The target is the tail assembly chaperone gp38 from Enterobacterales.

Target sequence: MKFVNAKIYRPNERKFGEDAIYFISADGEDWYDSYGKFSQQYKLCIEPDSGVVRSVSEDAGRLYPAGFTVVEVDQLPDGFSIDGNWCYADGHVIKRMPTQEELIAQAERQKQTLLTAAANAIAPLQDAVDIGDATPEEVARLQDWKAFRVAVSRVNTAEVPVLFPNIPENR

Starting minibinder: MLTKIEKKQLKRLVKDKEERSAFKSFIERLKDKKPITKSALEELRKIAEKYGFDFEDFLIFLAGQ

Structure prediction before any mutation:
Amino acid sequence: MKFVNAKIYRPNERKFGEDAIYFISADGEDWYDSYGKFSQQYKLCIEPDSGVVRSVSEDAGRLYPAGFTVVEVDQLPDGFSIDGNWCYADGHVIKRMPTQEELIAQAERQKQTLLTAAANAIAPLQDAVDIGDATPEEVARLQDWKAFRVAVSRVNTAEVPVLFPNIPENR
Amino acid sequence: MLTKIEKKQLKRLVKDKEERSAFKSFIERLKDKKPITKSALEELRKIAEKYGFDFEDFLIFLAGQ
């Protein structure tokens, strides 16, 4: 059974109330009416075009289906995880290799996440130094985060795979 | 899709004393097969913005917990 191309919609009869979120398939089926129709052990949210598995549950009611097709399988391969390296094809979950473009995009996103985390950690520590109120521990943490930010900024994400420095631990 | 770093951070936040309660309502509603509410999503959106998560990837990861 498949629940194809699920999207958020507003049904005429909102049996769970106005504040609830409802989902419709491309075939016009409601999600809450449909998820009891699955019969296989694992239900998967897959990307409609690529088949990449984005989530899995033994209980379809635990899935958030918006933007996906929901499919089912009785078995998952050894080593399966939600890491972008698995797709649904012809009734089975199979290993896929990410493209070089996907790897570069992932590396760039990770770089930006780390730079944002560093900026947020540095700002209050730098303020404490600037007003003359920093403790020795805050000065040390500031130095650690600044060194981390410089190292992250120098990572070349066009040459995958990349290795990022470790986030400074709680100081 | 959330990065490895984002997944690790989110796993900590789900267990963090101060942040844990914001996730509990969403996770418990899913376990009870209750519809997700607009108000529950609004609270989670604030957290995603606070930590820089992509909101849809954030929700998908939480739903898989």

None of these binders has been made or tested, and every structure and binding effect we discuss is a prediction.

## Design 1: D54A and A63R

We begin with D54A and A63R. The binder's Asp54 grazes target Arg109, and its Ala63 brushes target Arg62 and Tyr64. Predicted affinity falls, so the starting sequence remains our baseline. The new arginine rests on Tyr64 and hydrogen bonds to its backbone, but binder Asp57 loses its salt bridge to target Arg54. That and other losses may outweigh the gain.

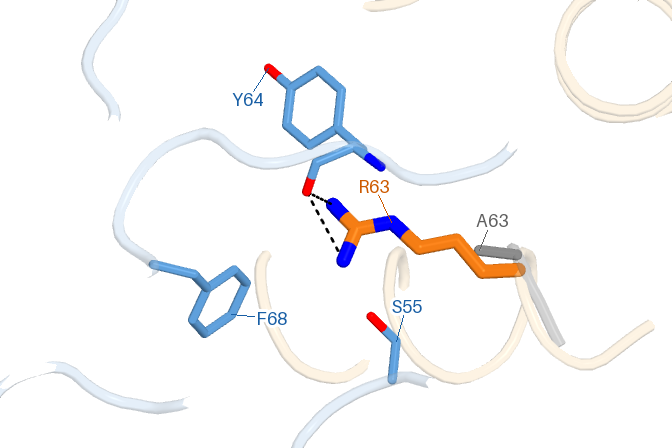
A63R near target Ser55, Tyr64 and Phe68, with the old side chain gray, the new one orange and target residues blue. Dashes in these pictures mark polar contacts in a single prediction; the text goes by what most predictions agree on, which may be fewer bonds.

## Design 2: R12Y and D54A

Now D54A, beside target Arg109, comes with R12Y, replacing an arginine that just reaches target Glu169. The predicted effect is negative. No reliable bound arrangement emerges, so contacts cannot tell us why.

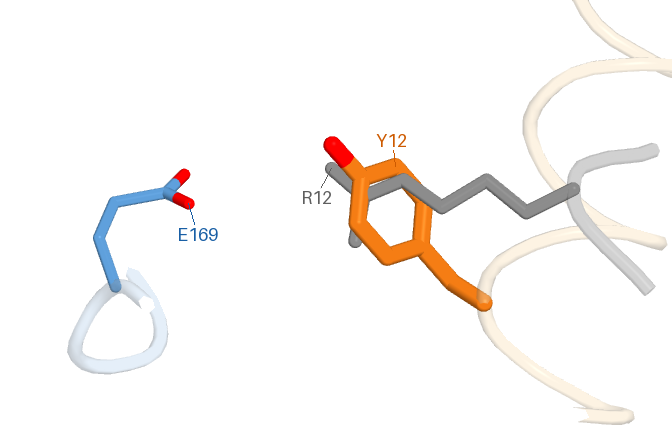
R12Y overlaid on the baseline pose, near target Glu169.

## Design 3: I60D and A63E

I60D and A63E put acids in the binder's fourth helix, where Ile60 lies against target Arg54 and Phe68, and Ala63 skims target Arg62 and Tyr64. Predicted affinity falls sharply. The binder's placement becomes uncertain. Burying a charge beside Phe68 would plausibly be costly, though we cannot separate the two substitutions.

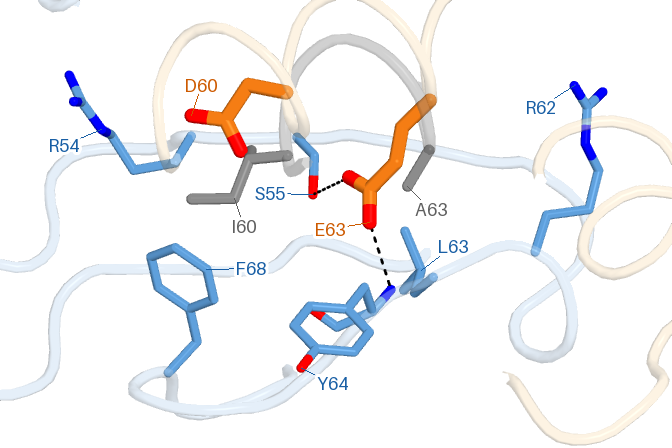
I60D and A63E with target Arg54, Arg62, Tyr64 and Phe68.

## Design 4: L2V and E6R

Near the binder's N-terminus we have L2V and E6R. Leu2 lightly touches target Arg109, while Glu6 forms a salt bridge with it and hydrogen bonds to target Thr113. This pair is predicted to weaken binding. Val2 finds target Arg54, Gly84 and Gln106, but Arg6 holds no lasting contact. Reversing the charge beside a target arginine is a likely cost.

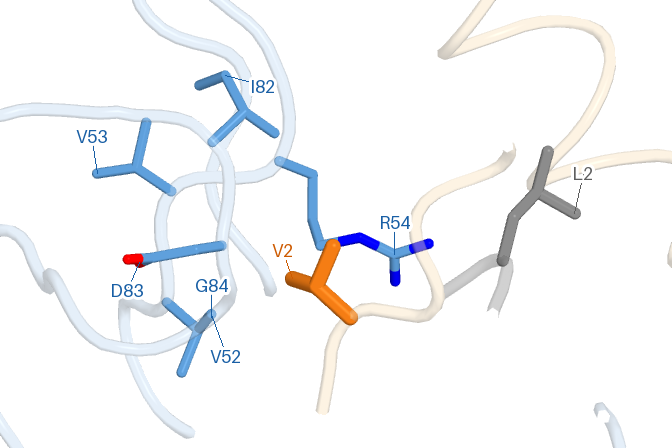
L2V near target Arg54, Ile82, Asp83 and Gly84.

## Design 5: K38E and E56H

Consider K38E and E56H. Binder Lys38 sits against target Asp19 and Ile21, with a backbone hydrogen bond to Asp19, while binder Glu56 has no stable partner. Predicted affinity rises, and both substitutions enter the baseline.

Glu38 keeps the backbone bond and adds a salt bridge to target Arg10, despite the like charge of nearby Asp19. His56 lies against target Tyr64 and Phe68 and hydrogen bonds to the backbone of target Ala66. The charge pair, the ring on an aromatic patch, or both could be responsible.

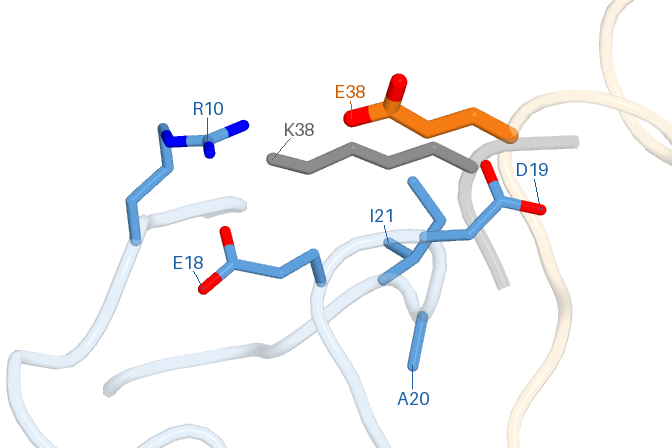
K38E with target Arg10, Asp19 and Ile21.

## Design 6: D32N and G64Q

Next come D32N and G64Q. Binder Asp32 makes no persistent contact, and Gly64 only grazes target Arg62. Predicted affinity is essentially unchanged, and neither is kept. Gln64 reaches target Ser55 while Asn32 stays free, apparently adding little overall.

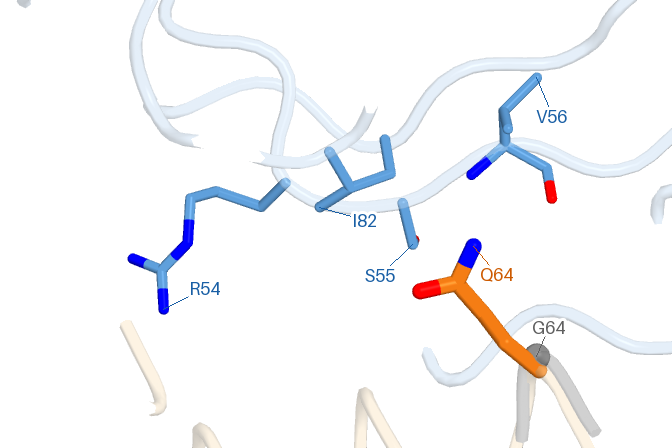
G64Q near target Ser55, Val56 and Ile82.

## Design 7: V14M and F23I

V14M and F23I alter the binder's first and second helices, at residues with no sustained target contact. The predicted effect is positive, and we carry both forward. Neither new side chain engages the target, but the backbone of binder Lys31 now hydrogen bonds to target Arg62, and binder Lys33 settles against target Asp59. Repacking within the binder may explain this.

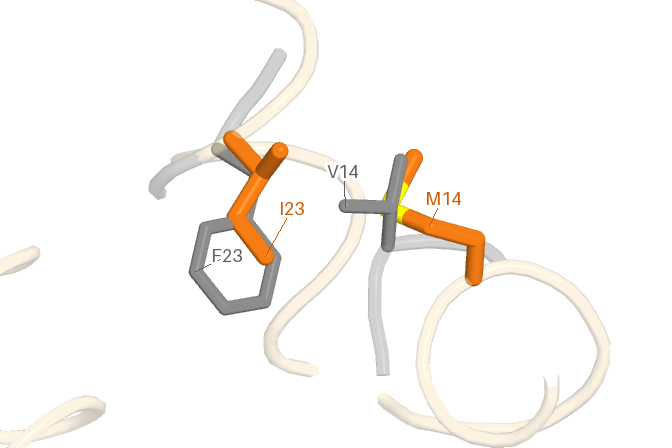
V14M and F23I, with no target residue close enough to show.

## Design 8: R12E and K31E

R12E and K31E reverse two binder charges. Arg12 brushes target Ile167 and Pro168, and Lys31 has that backbone bond to Arg62. The design is predicted to weaken binding greatly. Glu12 has no steady partner, Glu31 touches Arg62 without the hydrogen bond, and binder Glu6 loses its salt bridge to target Arg109. The added negative charge may disturb how the binder sits.

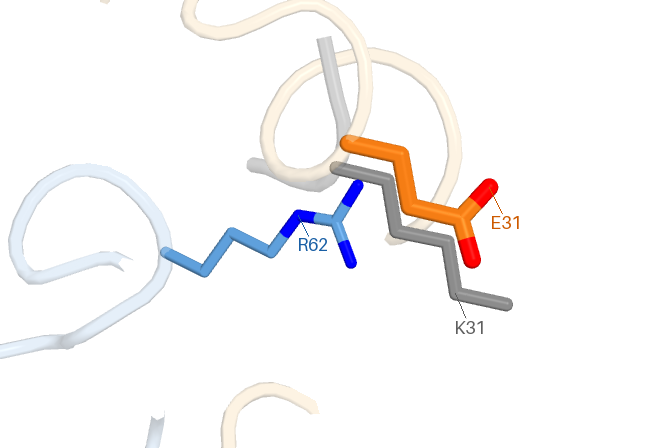
K31E beside target Arg62.

## Design 9: I36V and G64Q

G64Q returns, with I36V. Binder Ile36 pairs backbone to backbone with target Ile21, and Gly64 currently has no stable contact. Predicted affinity rises, so both join the baseline.

Val36 preserves the backbone bond. Gln64 now lies against target Ser55 and Ile82, hydrogen bonding to Ser55 and the backbone of target Val56. Those bonds may help, but they are absent in design 6, so any benefit from glutamine seems to depend on the rest of the binder.

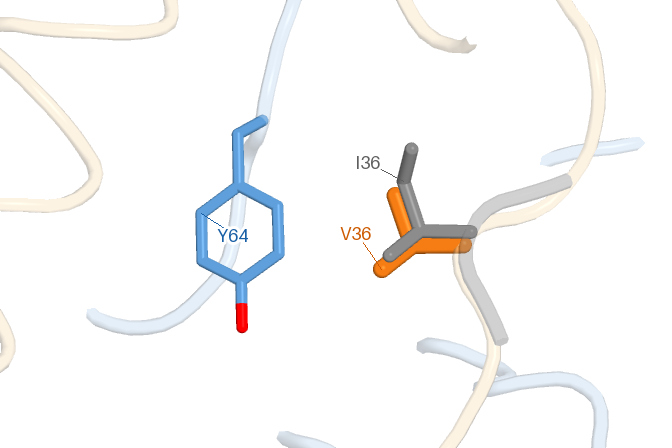
I36V with target Tyr64.

## Design 10: L10V and K31R

L10V and K31R are both conservative. Binder Leu10 has no regular target partner, and Lys31 bonds through its backbone to target Arg62. Together they are predicted to strengthen binding, and this becomes our baseline. Val10 stays off the target, Arg31 keeps the bond, and binder Phe26 now meets target Tyr64, suggesting an indirect improvement in fit.

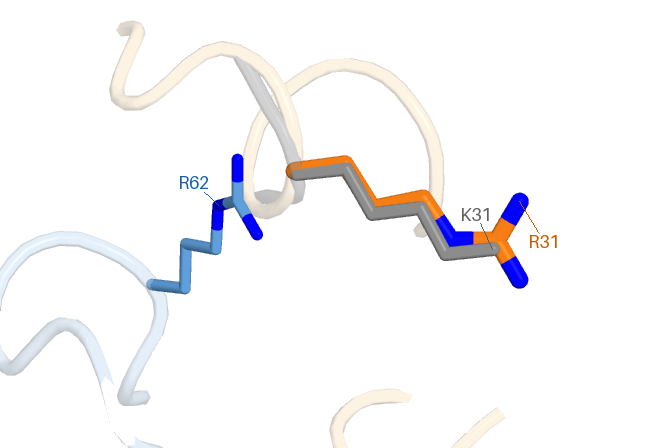
K31R beside target Arg62.

## Design 11: L30I and I60V

Now take L30I and I60V. Binder Leu30 skims the target loop from Gly61 to Tyr64, and Ile60 rests on target Arg54, Tyr64 and Phe68. The predicted effect is neutral, and the baseline stands. Ile30 settles on target Arg62, while Val60 and binder Phe26 lose Tyr64 and binder Gln64 loses its bond to target Ser55. Gains and losses may cancel.

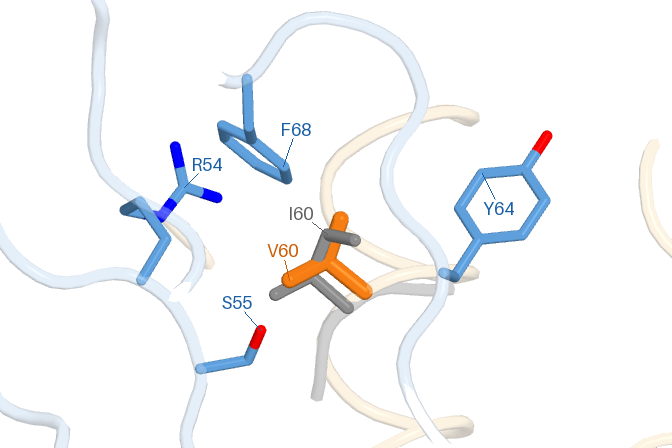
I60V with target Arg54, Tyr64 and Phe68.

## Design 12: E19T and L30I

Here L30I, at the edge of that same loop, accompanies E19T, at a binder glutamate with no lasting contact. Predicted affinity holds level, so neither is adopted. Thr19 remains free. Ile30 contacts target Arg62 and Tyr64 as binder Phe26 lets go of Tyr64, which looks like an even trade.

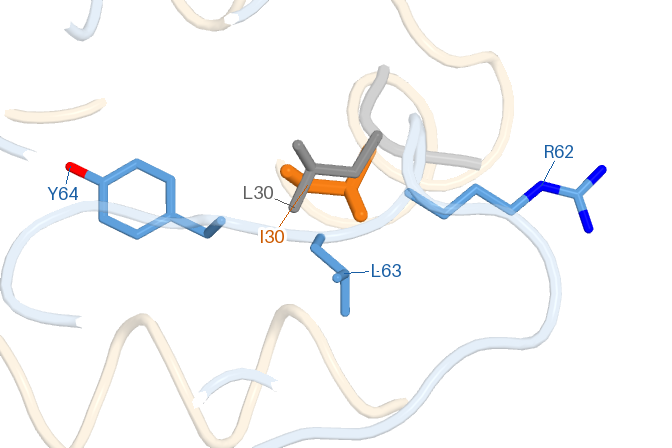
L30I near target Arg62, Leu63 and Tyr64.

## Design 13: E38D and L59F

E38D shortens the binder acid that touches target Arg10, Asp19 and Ile21, and L59F enlarges a leucine resting on target Tyr64. The predicted effect is strongly negative. Asp38 keeps the salt bridge and Phe59 still meets Tyr64, but binder Met1 loses target Arg54, Asp83 and Gly84, while other contacts appear. The local contacts offer no clear explanation, though the changed sizes may strain the wider fit.

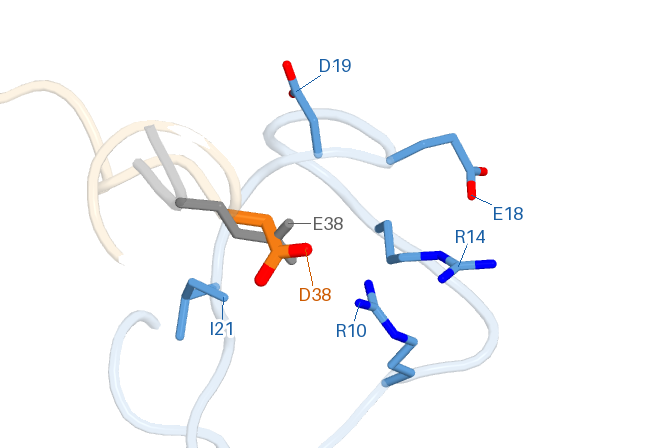
E38D with target Arg10, Asp19 and Ile21.

## Design 14: K24M and I60V

K24M replaces a binder lysine with no steady partner, and I60V trims the side chain on target Arg54, Tyr64 and Phe68. Predicted binding hardly moves, and we keep the baseline. Met24 finds no partner, Val60 gives up Tyr64, and binder Val36 gains contact with target Ile21, perhaps compensating.

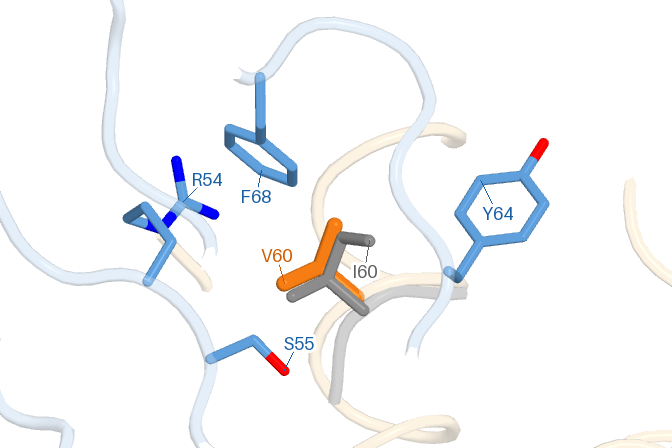
I60V near target Arg54, Tyr64 and Phe68.

## Design 15: K46V and I60V

I60V, on that same patch, now comes with K46V, at another binder lysine lacking a stable contact. There is no appreciable change in predicted affinity, and neither is retained. Val46 stays free, and Val60 holds target Arg54 and Phe68, which seems sufficient.

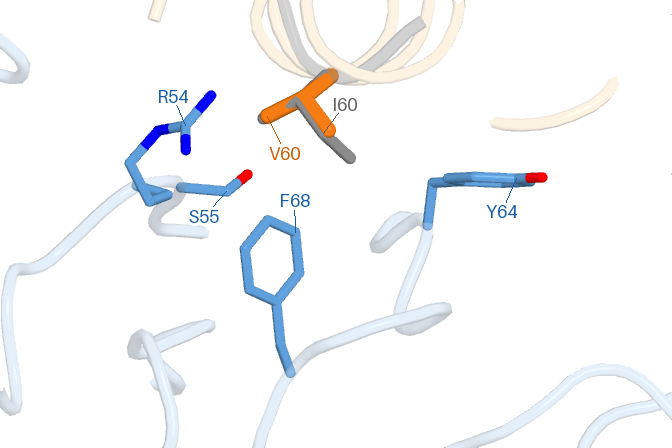
I60V beside target Arg54, Ser55, Tyr64 and Phe68.

## Design 16: T3S and I60V

T3S and I60V each remove a methyl group, from binder Thr3 against target Arg109 and Gln110, and from Ile60 on its aromatic patch. The predicted effect is again neutral, leaving the baseline in place. Ser3 keeps Gln110, and Val60 keeps target Arg54 and Phe68, so both methyls appear dispensable.

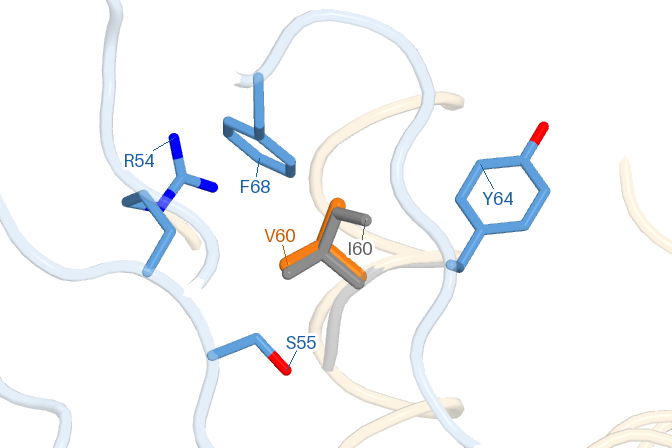
I60V among target Arg54, Ser55, Tyr64 and Phe68.

## Design 17: T3L and Q64I

T3L and Q64I make two polar binder positions hydrophobic. Thr3 touches target Arg109 and Gln110, while Gln64 hydrogen bonds to target Ser55 and Val56 and touches Ile82. Predicted affinity falls steeply.

The binder shifts, Leu3 disengages, and binder Ile5 loses target Gln110 and Leu114. Ile64 still touches Ser55 and Ile82, but its side chain cannot hydrogen bond. Either the missing bonds or a poorly fitting leucine could be the cause.

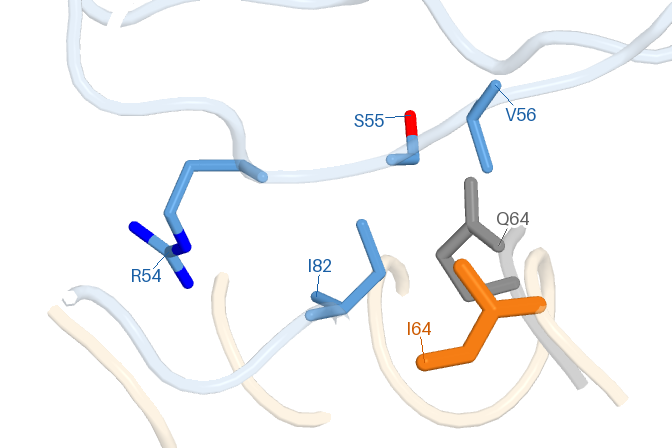
Q64I with target Ser55, Val56 and Ile82.

## What the predictions favor

The best overall is design 10, predicted to bind far more strongly than the start. It carries L10V, V14M, F23I, K31R, I36V, K38E, E56H and G64Q.

Final sequence: MLTKIEKKQVKRLMKDKEERSAIKSFIERLRDKKPVTESALEELRKIAEKYGFDFHDFLIFLAQQ

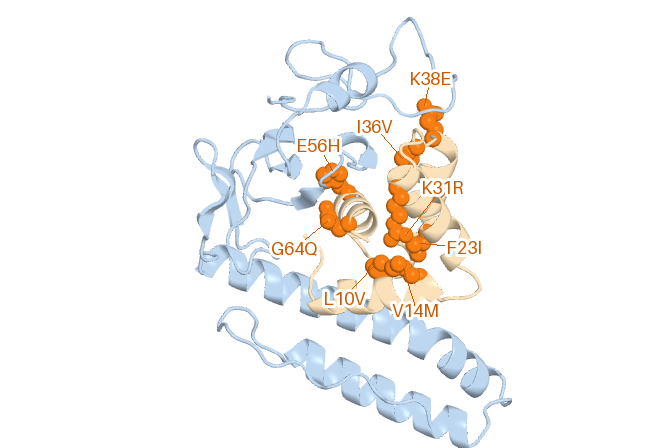
The whole final complex, with the target pale blue, the binder pale orange and side chains that differ from the start as orange spheres.

So what does gp38 want? Substitutions come in pairs here, so individual preferences are inferences. The predictions favor nonpolar or ring side chains over target Tyr64 and Phe68, supplied by binder Phe26, His56, Leu59 and Ile60, with valine tolerated at 60.

Around that patch they favor polar partners: binder Glu38 for target Arg10, Asp57 for target Arg54, Lys33 for target Asp59, and Gln64 for target Ser55 and Val56. Binder positions 36 and 38 pair their backbones with target Ile21 and Asp19. At the binder's N-terminus, Met1, Ile5 and Glu6 add contacts, and position 3 suits a small polar residue. Hydrophobic positions off the interface also seem to matter.

The predictions argue against acids at binder positions 60 and 63 or 12 and 31, arginine at 6, aspartate at 38 combined with phenylalanine at 59, and hydrophobic replacements at 3 and 64 together.